# A nanobody against a cyanobacterial DUF4440 protein

This site on a DUF4440 domain-containing protein from Cyanobacteriota mixes greasy side chains with charged ones. A binder must cover leucine, methionine and aromatic residues while accommodating nearby arginine, aspartate and glutamate. All structures and binding changes described here are computed predictions rather than measurements.

Target sequence: MNSVMIETIRNFSKRWNEMSATKNLSGMVALYATDTLWLPPNDARSIGTIAVRETYERLFQAQNISLVHTTDNIMVSKLGDMATEIGAYELSMDTPQGEFKDKGKYFFLLIKVDGEWKIAADMFNSDKPVLEQRS

Starting nanobody, the initial lead: EVQLQESGGGLVQAGGSLRLSCAASGRTDSIKFVGWFRQAPGKEREFVAEILFTFNVPYYADSVKGRFTISRDNAKNTVYLQMNSLKPEDTAVYYCAAKLLGAKGYSYWGQGTQVTVSS

Structure prediction before any mutation:
């Protein structure tokens, strides 16, 4: 296990949280590979950074928005050119109807692009159960 | 192509409730937002609420604060607008609309459903 490489991925995760905390849209999008896979729950996948940008642009407009990642596990490939990160997210914001909250888990596939780590795939889903409606 | 069909409009007394539905069909896989807009006679169309499909995050106009709730049923490709504590000034034609990934704005619109709130 390469402890220097794991610490590098931990620093990447800190940068992700910093972009979120400062609502830095351009900095957040820059952490994603140009052909990243956006893999939300119960929805079609998207390729590229447009979905990333549009999602965080809207989220960062919310009052008192907080979206935080907590890293649980990091694995790095033998060659040091790929990594995975698994963790938990917590999302909260104020709405006119009261506080909106969500929490769940995320999976990052990370790759090196020109010497920099980038998110090649971002899969996530809420811990909340799915509710069905009957008509 | 995306088709949207509103339902649930009608006549209701002030203080009452209505639930609007927006059923989406066609090529819905690129939809990233669904919104509700309304237009009263002689006025411009105004934003009411929208839901970001990622995280199902709701957003509301200040005029409907605390009274309207937007929600989504992924299994039915349907977005709802629950309207409570209705006021005569809520009287309008309500339209649902969809914004696709990469679009500059809302490109697909329903035909509208009339909501009339009597005093």
């Amino acid at each position: 296990m390469n402890s220097v490489m794991i610490e590098t991925i931990r620093n990447f995760s800190k940068r992700w949280n910093e972009m979120s905390a400062t609502k830095n849209l351009s900095g957040m999008v820059a952490l994603y590979a140009t052909d990243t896979l956006w893999l939300p729950p119960n929805d079609a996948r998207s390729i590229g950074t447009i979905a990333v940008r549009e999602t965080y642009e809207r989220l960062f407009q919310a009052q008192n928005i907080s979206l935080v990642h907590t890293t649980d596990n990091i694995m790095v490939s033998k060659l040091g050119d790929m990594a995975t990160e698994i963790g938990a997210y917590e999302l909260s914001m104020d709405t006119p109807q009261g506080e909106f909250k969500d929490k769940g888990k995320y999976f990052f596939l990370l790759i090196k692009v020109d010497g920099e780590w980038k998110i090649a795939a971002d899969m996530f889903n809420s811990d909340k159960p799915v509710l069905e409606q009957r008509s | 192509e995306v088709q949207l069909q509103e339902s649930g409009g009608g006549l209701v007394q002030a203080g009452g409730s209505l639930r609007l539905s927006c059923a989406a069909s066609g090529r819905t896989d690129s939809i990233k937002f669904v919104g509700w807009f309304r237009q009263a006679p002689g006025k411009e169309r105004e934003f009411v609420a929208e839901i970001l499909f990622t995280f199902n995050v709701p957003y509301y106009a200040d005029s409907v604060k605390g009274r309207f709730t937007i929600s989504r049923d992924n299994a039915k490709n349907t977005v709802y607008l629950q309207m409570n504590s209705l006021k005569p000034e809520d009287t309008a034609v309500y339209y649902c609309a969809a914004k696709l990934l990469g679009a500059k704005g809302y490109s697909y619109w329903g035909q509208g459903t009339q909501v009339t709130v009597s005093s």

Numbering runs sequentially along each chain, without an antibody scheme. Target residues are labelled as such, and all others belong to the nanobody.

## CDR2 and the target helix

With V57I and Y59I, predicted affinity is much lower. In the current lead, V57 rests against target L59, M93 and F100, while Y59 lies along target R58 and hydrogen-bonds to its backbone. The mutant cannot be placed reliably, so its contacts are unknown.

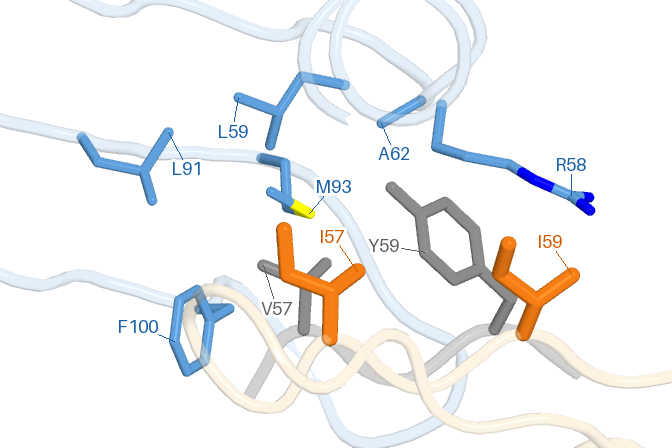
V57I and Y59I near target R58, L59, M93 and F100, with old side chains gray, new ones orange and target residues blue. Here and below, any dashes link polar atoms that lie close in one sampled model; the description keeps to bonds found in a majority of the models.

V57L, Y59L and G102D also give a much lower predicted affinity, with an uncertain binding position. Position 59 again loses its ring. Aspartate may also be repelled by target E54, which hydrogen-bonds to the backbone of G102 in CDR3.

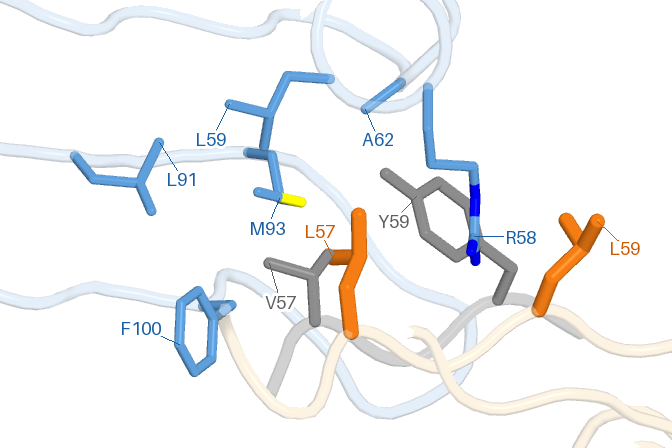
V57L and Y59L beside target R58, L59, M93 and F100.

Predicted affinity is lower for T54A with G102K. T54 sits against target T55 and F124, whereas alanine only grazes that region. K102 keeps the backbone bond to target E54 and reaches target I50, and D73 gains a salt bridge to target R134. Looser packing at 54 may outweigh these gains.

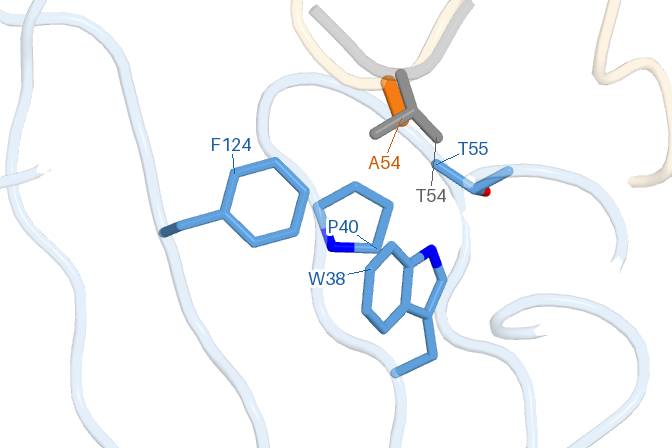
T54A among target W38, P40, T55 and F124.

The mutant carrying E50S, Y59Q and G102N has a far lower predicted affinity. Serine cannot reproduce the salt bridge from E50 to target R58, and glutamine removes the ring beside that arginine. Either could matter, but no dependable structure emerges.

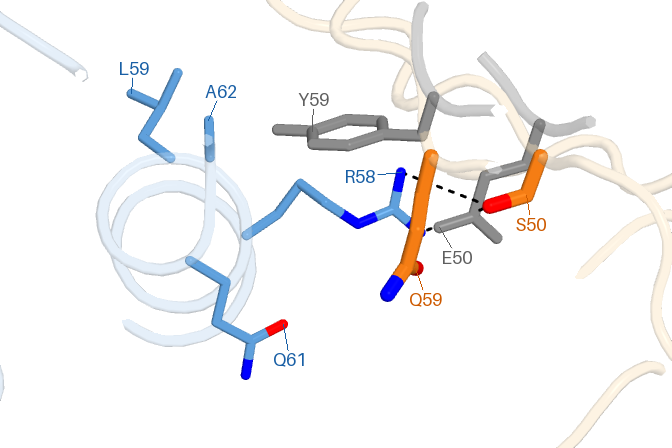
Y59Q and E50S around target R58, L59 and A62.

Combining L52I, T54I and Y59E leaves predicted affinity much lower and the placement unresolved. The isoleucines alter the shapes facing target L59, T55 and F124. Glutamate might seem a natural partner for target R58, but it gives up tyrosine's broad packing surface.

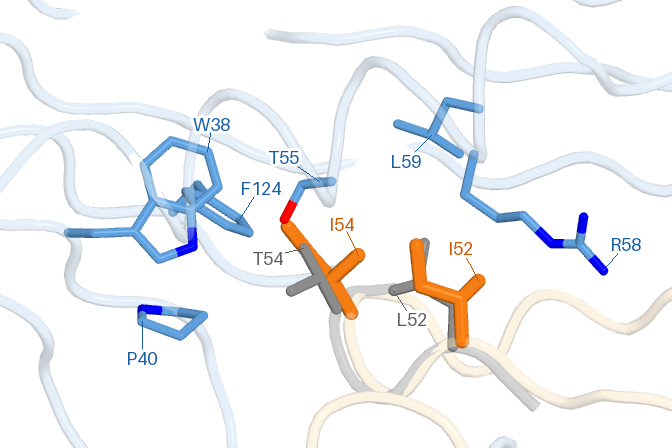
T54I and L52I near target T55, L59 and F124.

## The turn of CDR2

F53L alone makes predicted affinity far lower. F53 only brushes target D43 and the mutant has no reliable placement, so contacts do not explain the result. The ring might support the loop's shape.

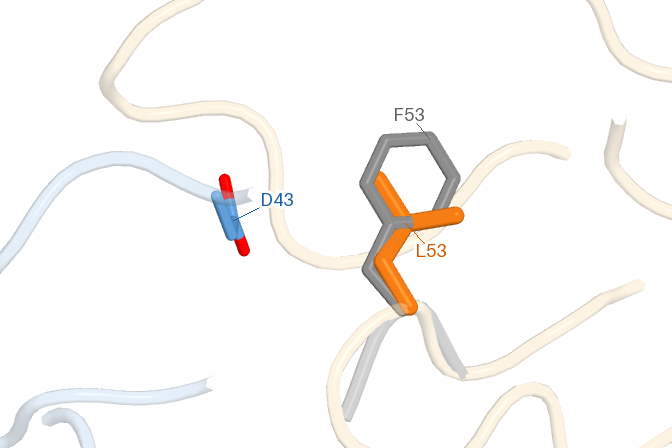
F53L next to target D43.

For L52Q with N56M, predicted affinity is again much lower, and the complex is uncertain. N56 scarcely meets target F100, but L52 leans on target L59, where a polar amide is plausibly a poor replacement.

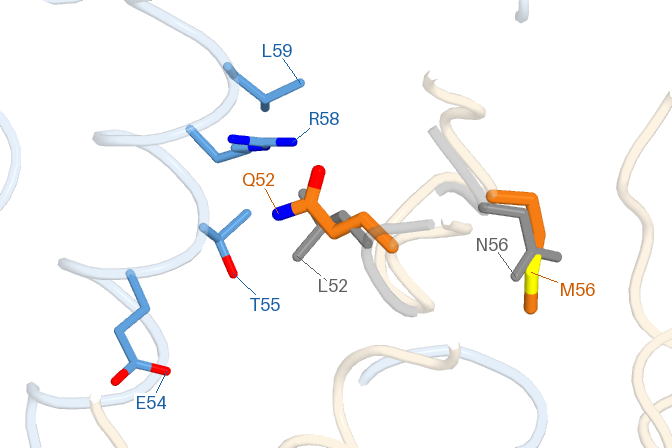
L52Q and N56M with target T55, R58 and L59.

## Around target R58

Y59F gives a higher predicted affinity and becomes the current lead. Removing the hydroxyl sacrifices the hydrogen bond to the target R58 backbone, but the ring stays against that residue and now also meets target A62 and M93. Nonpolar packing appears to be worth more here, perhaps because a hydroxyl must shed water to make its bond.

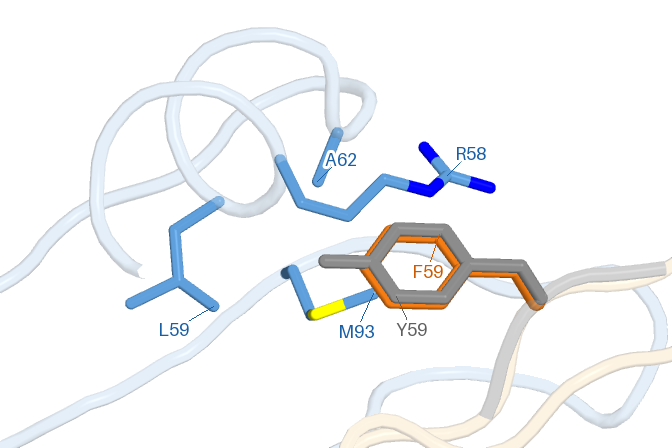
Y59F among target R58, L59, A62 and M93.

Pairing the reversion F59Y with A103R makes predicted affinity lower. Tyrosine regains its hydrogen bond but loses target M93, while residue 103 remains marginal to target E54. This fits a preference for phenylalanine, although arginine may contribute.

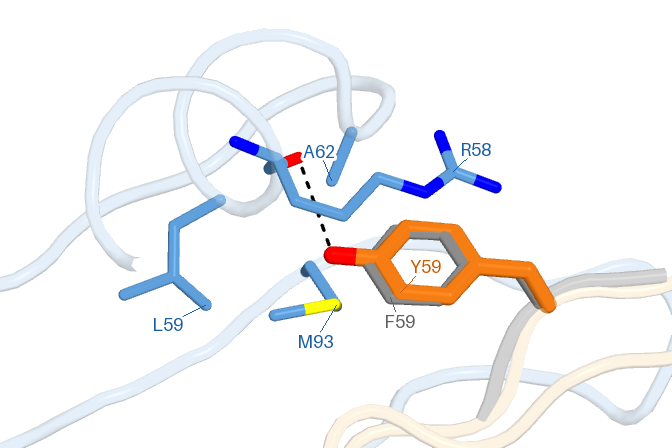
F59Y beside target R58, A62 and M93.

When F59Y comes with F33A, predicted affinity is much lower. Tyrosine makes the same trade. In CDR1, F33 had rested on target R58, and alanine makes no lasting contact. L52 now touches that arginine, apparently without making up the loss.

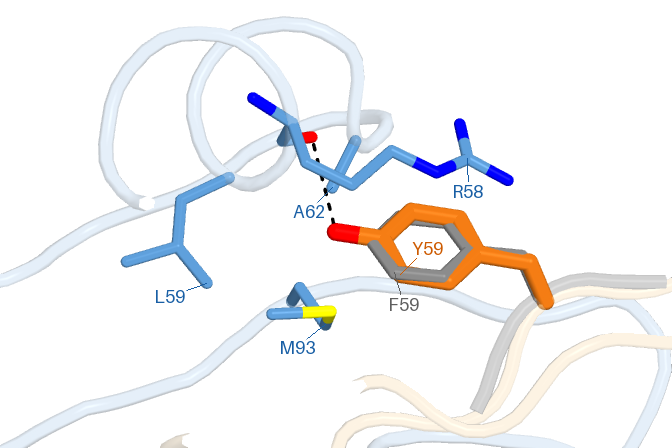
F59Y with target R58, L59, A62 and M93.

## The polar rim and the hydrophobic patch

K32H and G102R together give a far lower predicted affinity. Histidine exchanges the K32 salt bridge to target D43 for contacts with target A51, E54 and T55, including a hydrogen bond to the threonine. R102 loses glycine's backbone bond to target E54, and L101 slips off target I50. Either loop could be responsible.

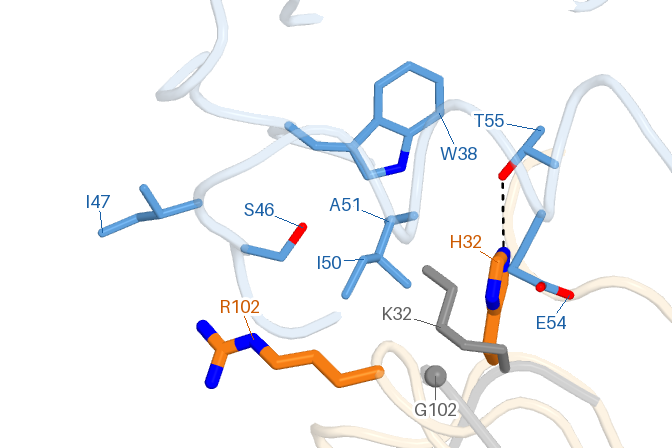
K32H and G102R near target I50, A51, E54 and T55.

Predicted affinity is much lower with F55H and F59W, and no trustworthy arrangement is found. F55 nestles among target L59, Y89, L91 and F124, a patch that may suit the smaller, more polar histidine poorly. Tryptophan could also be too bulky at 59.

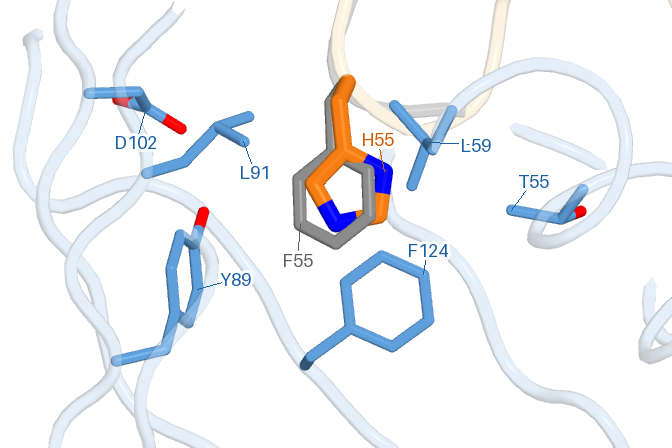
F55H facing target L59, Y89, L91 and F124.

On its own, T54P yields a lower predicted affinity. Proline keeps target F124 and trades target T55 for target P40. K32 gains a hydrogen bond to target T55, and L52 reaches target R58. These contacts do not clearly explain the decline.

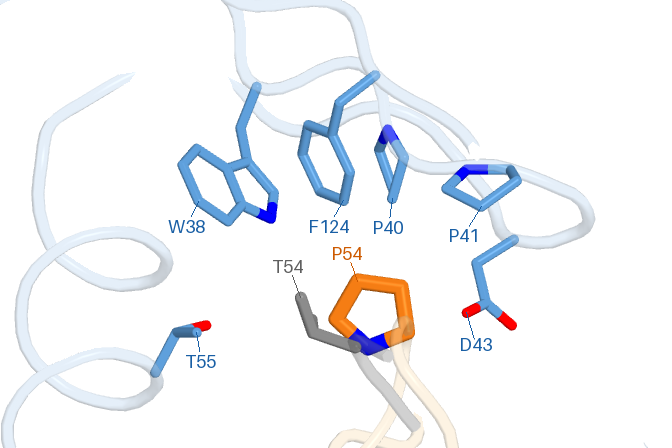
T54P near target W38, P40, T55 and F124.

I31N, E50Q and V57M produce a far lower predicted affinity, without a credible structure. I31 has little contact with target D43. Neutralizing E50 rules out its salt bridge to target R58, and methionine lengthens the side chain facing target L59 and M93, but the effects cannot be separated.

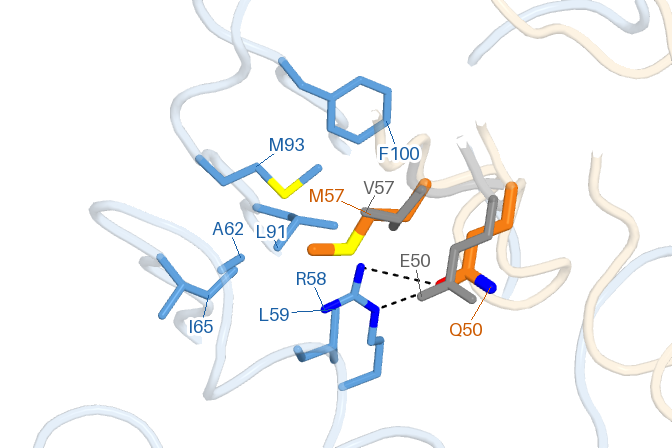
V57M and E50Q with target R58, L59, M93 and F100.

With K32R, F55Y and N56Q, predicted affinity is higher, and this mutant takes over as the current lead. Y55 retains phenylalanine's partners and adds target L67, while G66 gains a backbone hydrogen bond with target P96. R32 gives up the salt bridge to target D43 and only skims the surface, and Q56 stays peripheral. Fuller coverage by tyrosine is a plausible cause, though untested alone.

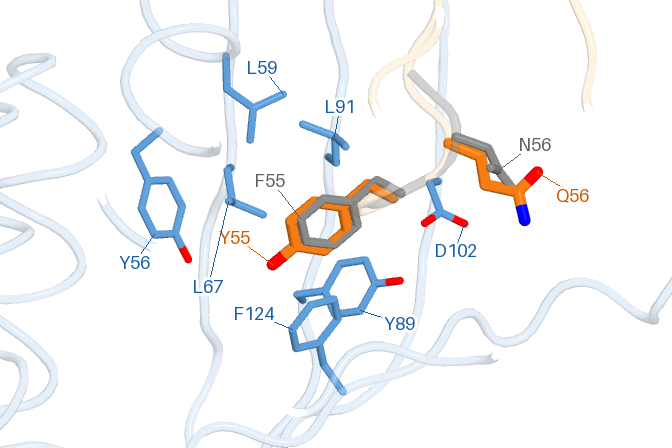
F55Y and N56Q with target L59, L67, Y89, L91 and F124.

## Between target W38 and R58

L52F with F59R makes predicted affinity much lower. F52 meets target T55 and R58 instead of target L59. R59 replaces the ring's packing with a positive charge close to target R58, suggesting repulsion. V57 also loses target L59 and F100, and Y60 loses target T95.

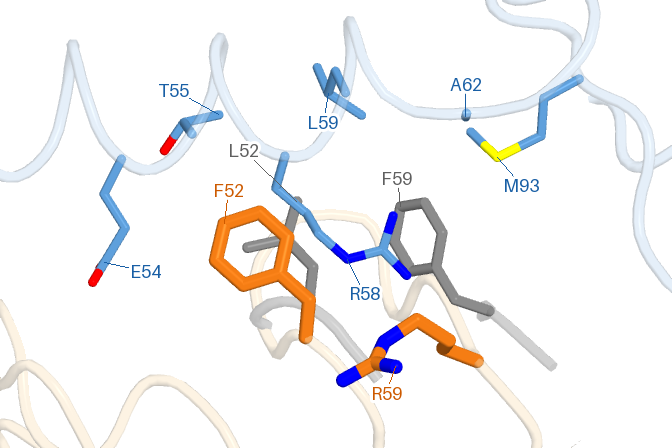
L52F and F59R around target T55, R58, L59 and M93.

Adding F33A and T54P gives a higher predicted affinity, and both are carried forward. A33 again has no steady contact, and L52 reaches target R58. Proline now lies against target W38 and T55, leaving target F124, and Y55 gains target T55. V57 loses target F100, and G66 loses its bond with target P96.

Both substitutions appeared earlier in poorer mutants. Here they occur together, alongside R32, Y55, Q56 and F59, so their value seems to depend on their neighbours. The smaller residue at 33 may let CDR2 settle differently.

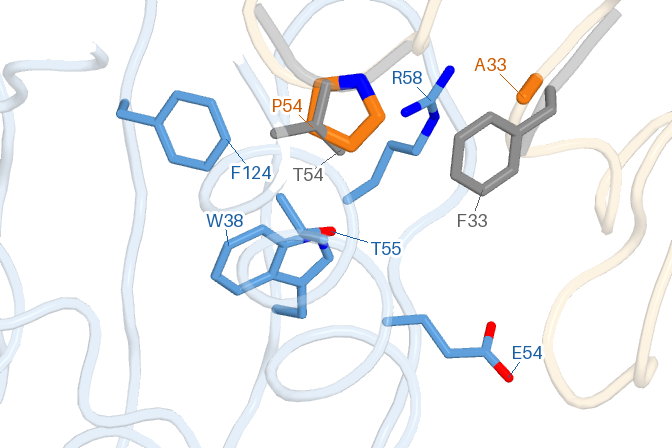
T54P and F33A near target W38, T55, R58 and F124.

## The whole interface

The best design carries K32R, F33A, T54P, F55Y, N56Q and Y59F. Its predicted affinity is far higher than the starting nanobody's, and its interface is modelled with confidence.

Final nanobody: EVQLQESGGGLVQAGGSLRLSCAASGRTDSIRAVGWFRQAPGKEREFVAEILFPYQVPFYADSVKGRFTISRDNAKNTVYLQMNSLKPEDTAVYYCAAKLLGAKGYSYWGQGTQVTVSS

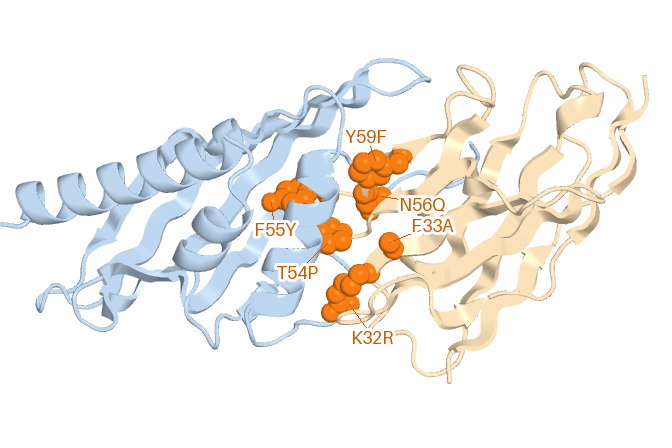
The final complex, with the target pale blue, the nanobody pale orange and side chains that differ from the start as orange spheres.

The predictions favor an interface carried by CDR2. Position 55 suits a six-membered aromatic ring, tyrosine in the best design, against target L59, L67, Y89, L91 and F124. Position 59 favors phenylalanine against target R58, A62 and M93. Acidic E50 pairs with target R58, aliphatic L52 and V57 cover target L59, and F53 is worth retaining. Changes at 50, 52 and 57 all came with other substitutions, so those preferences are less certain. Proline at 54 is favored only in the final setting, with alanine at 33.

Around this core, the best design keeps L101 against target I50 and A51, and G102 bonded to target E54. Its framework adds a salt bridge from R72 to target D43 and backbone bonds to target Q97. The predictions argue against nonaromatic or charged residues at 59, polar replacements for L52, neutralizing E50 and adding a side chain at 102.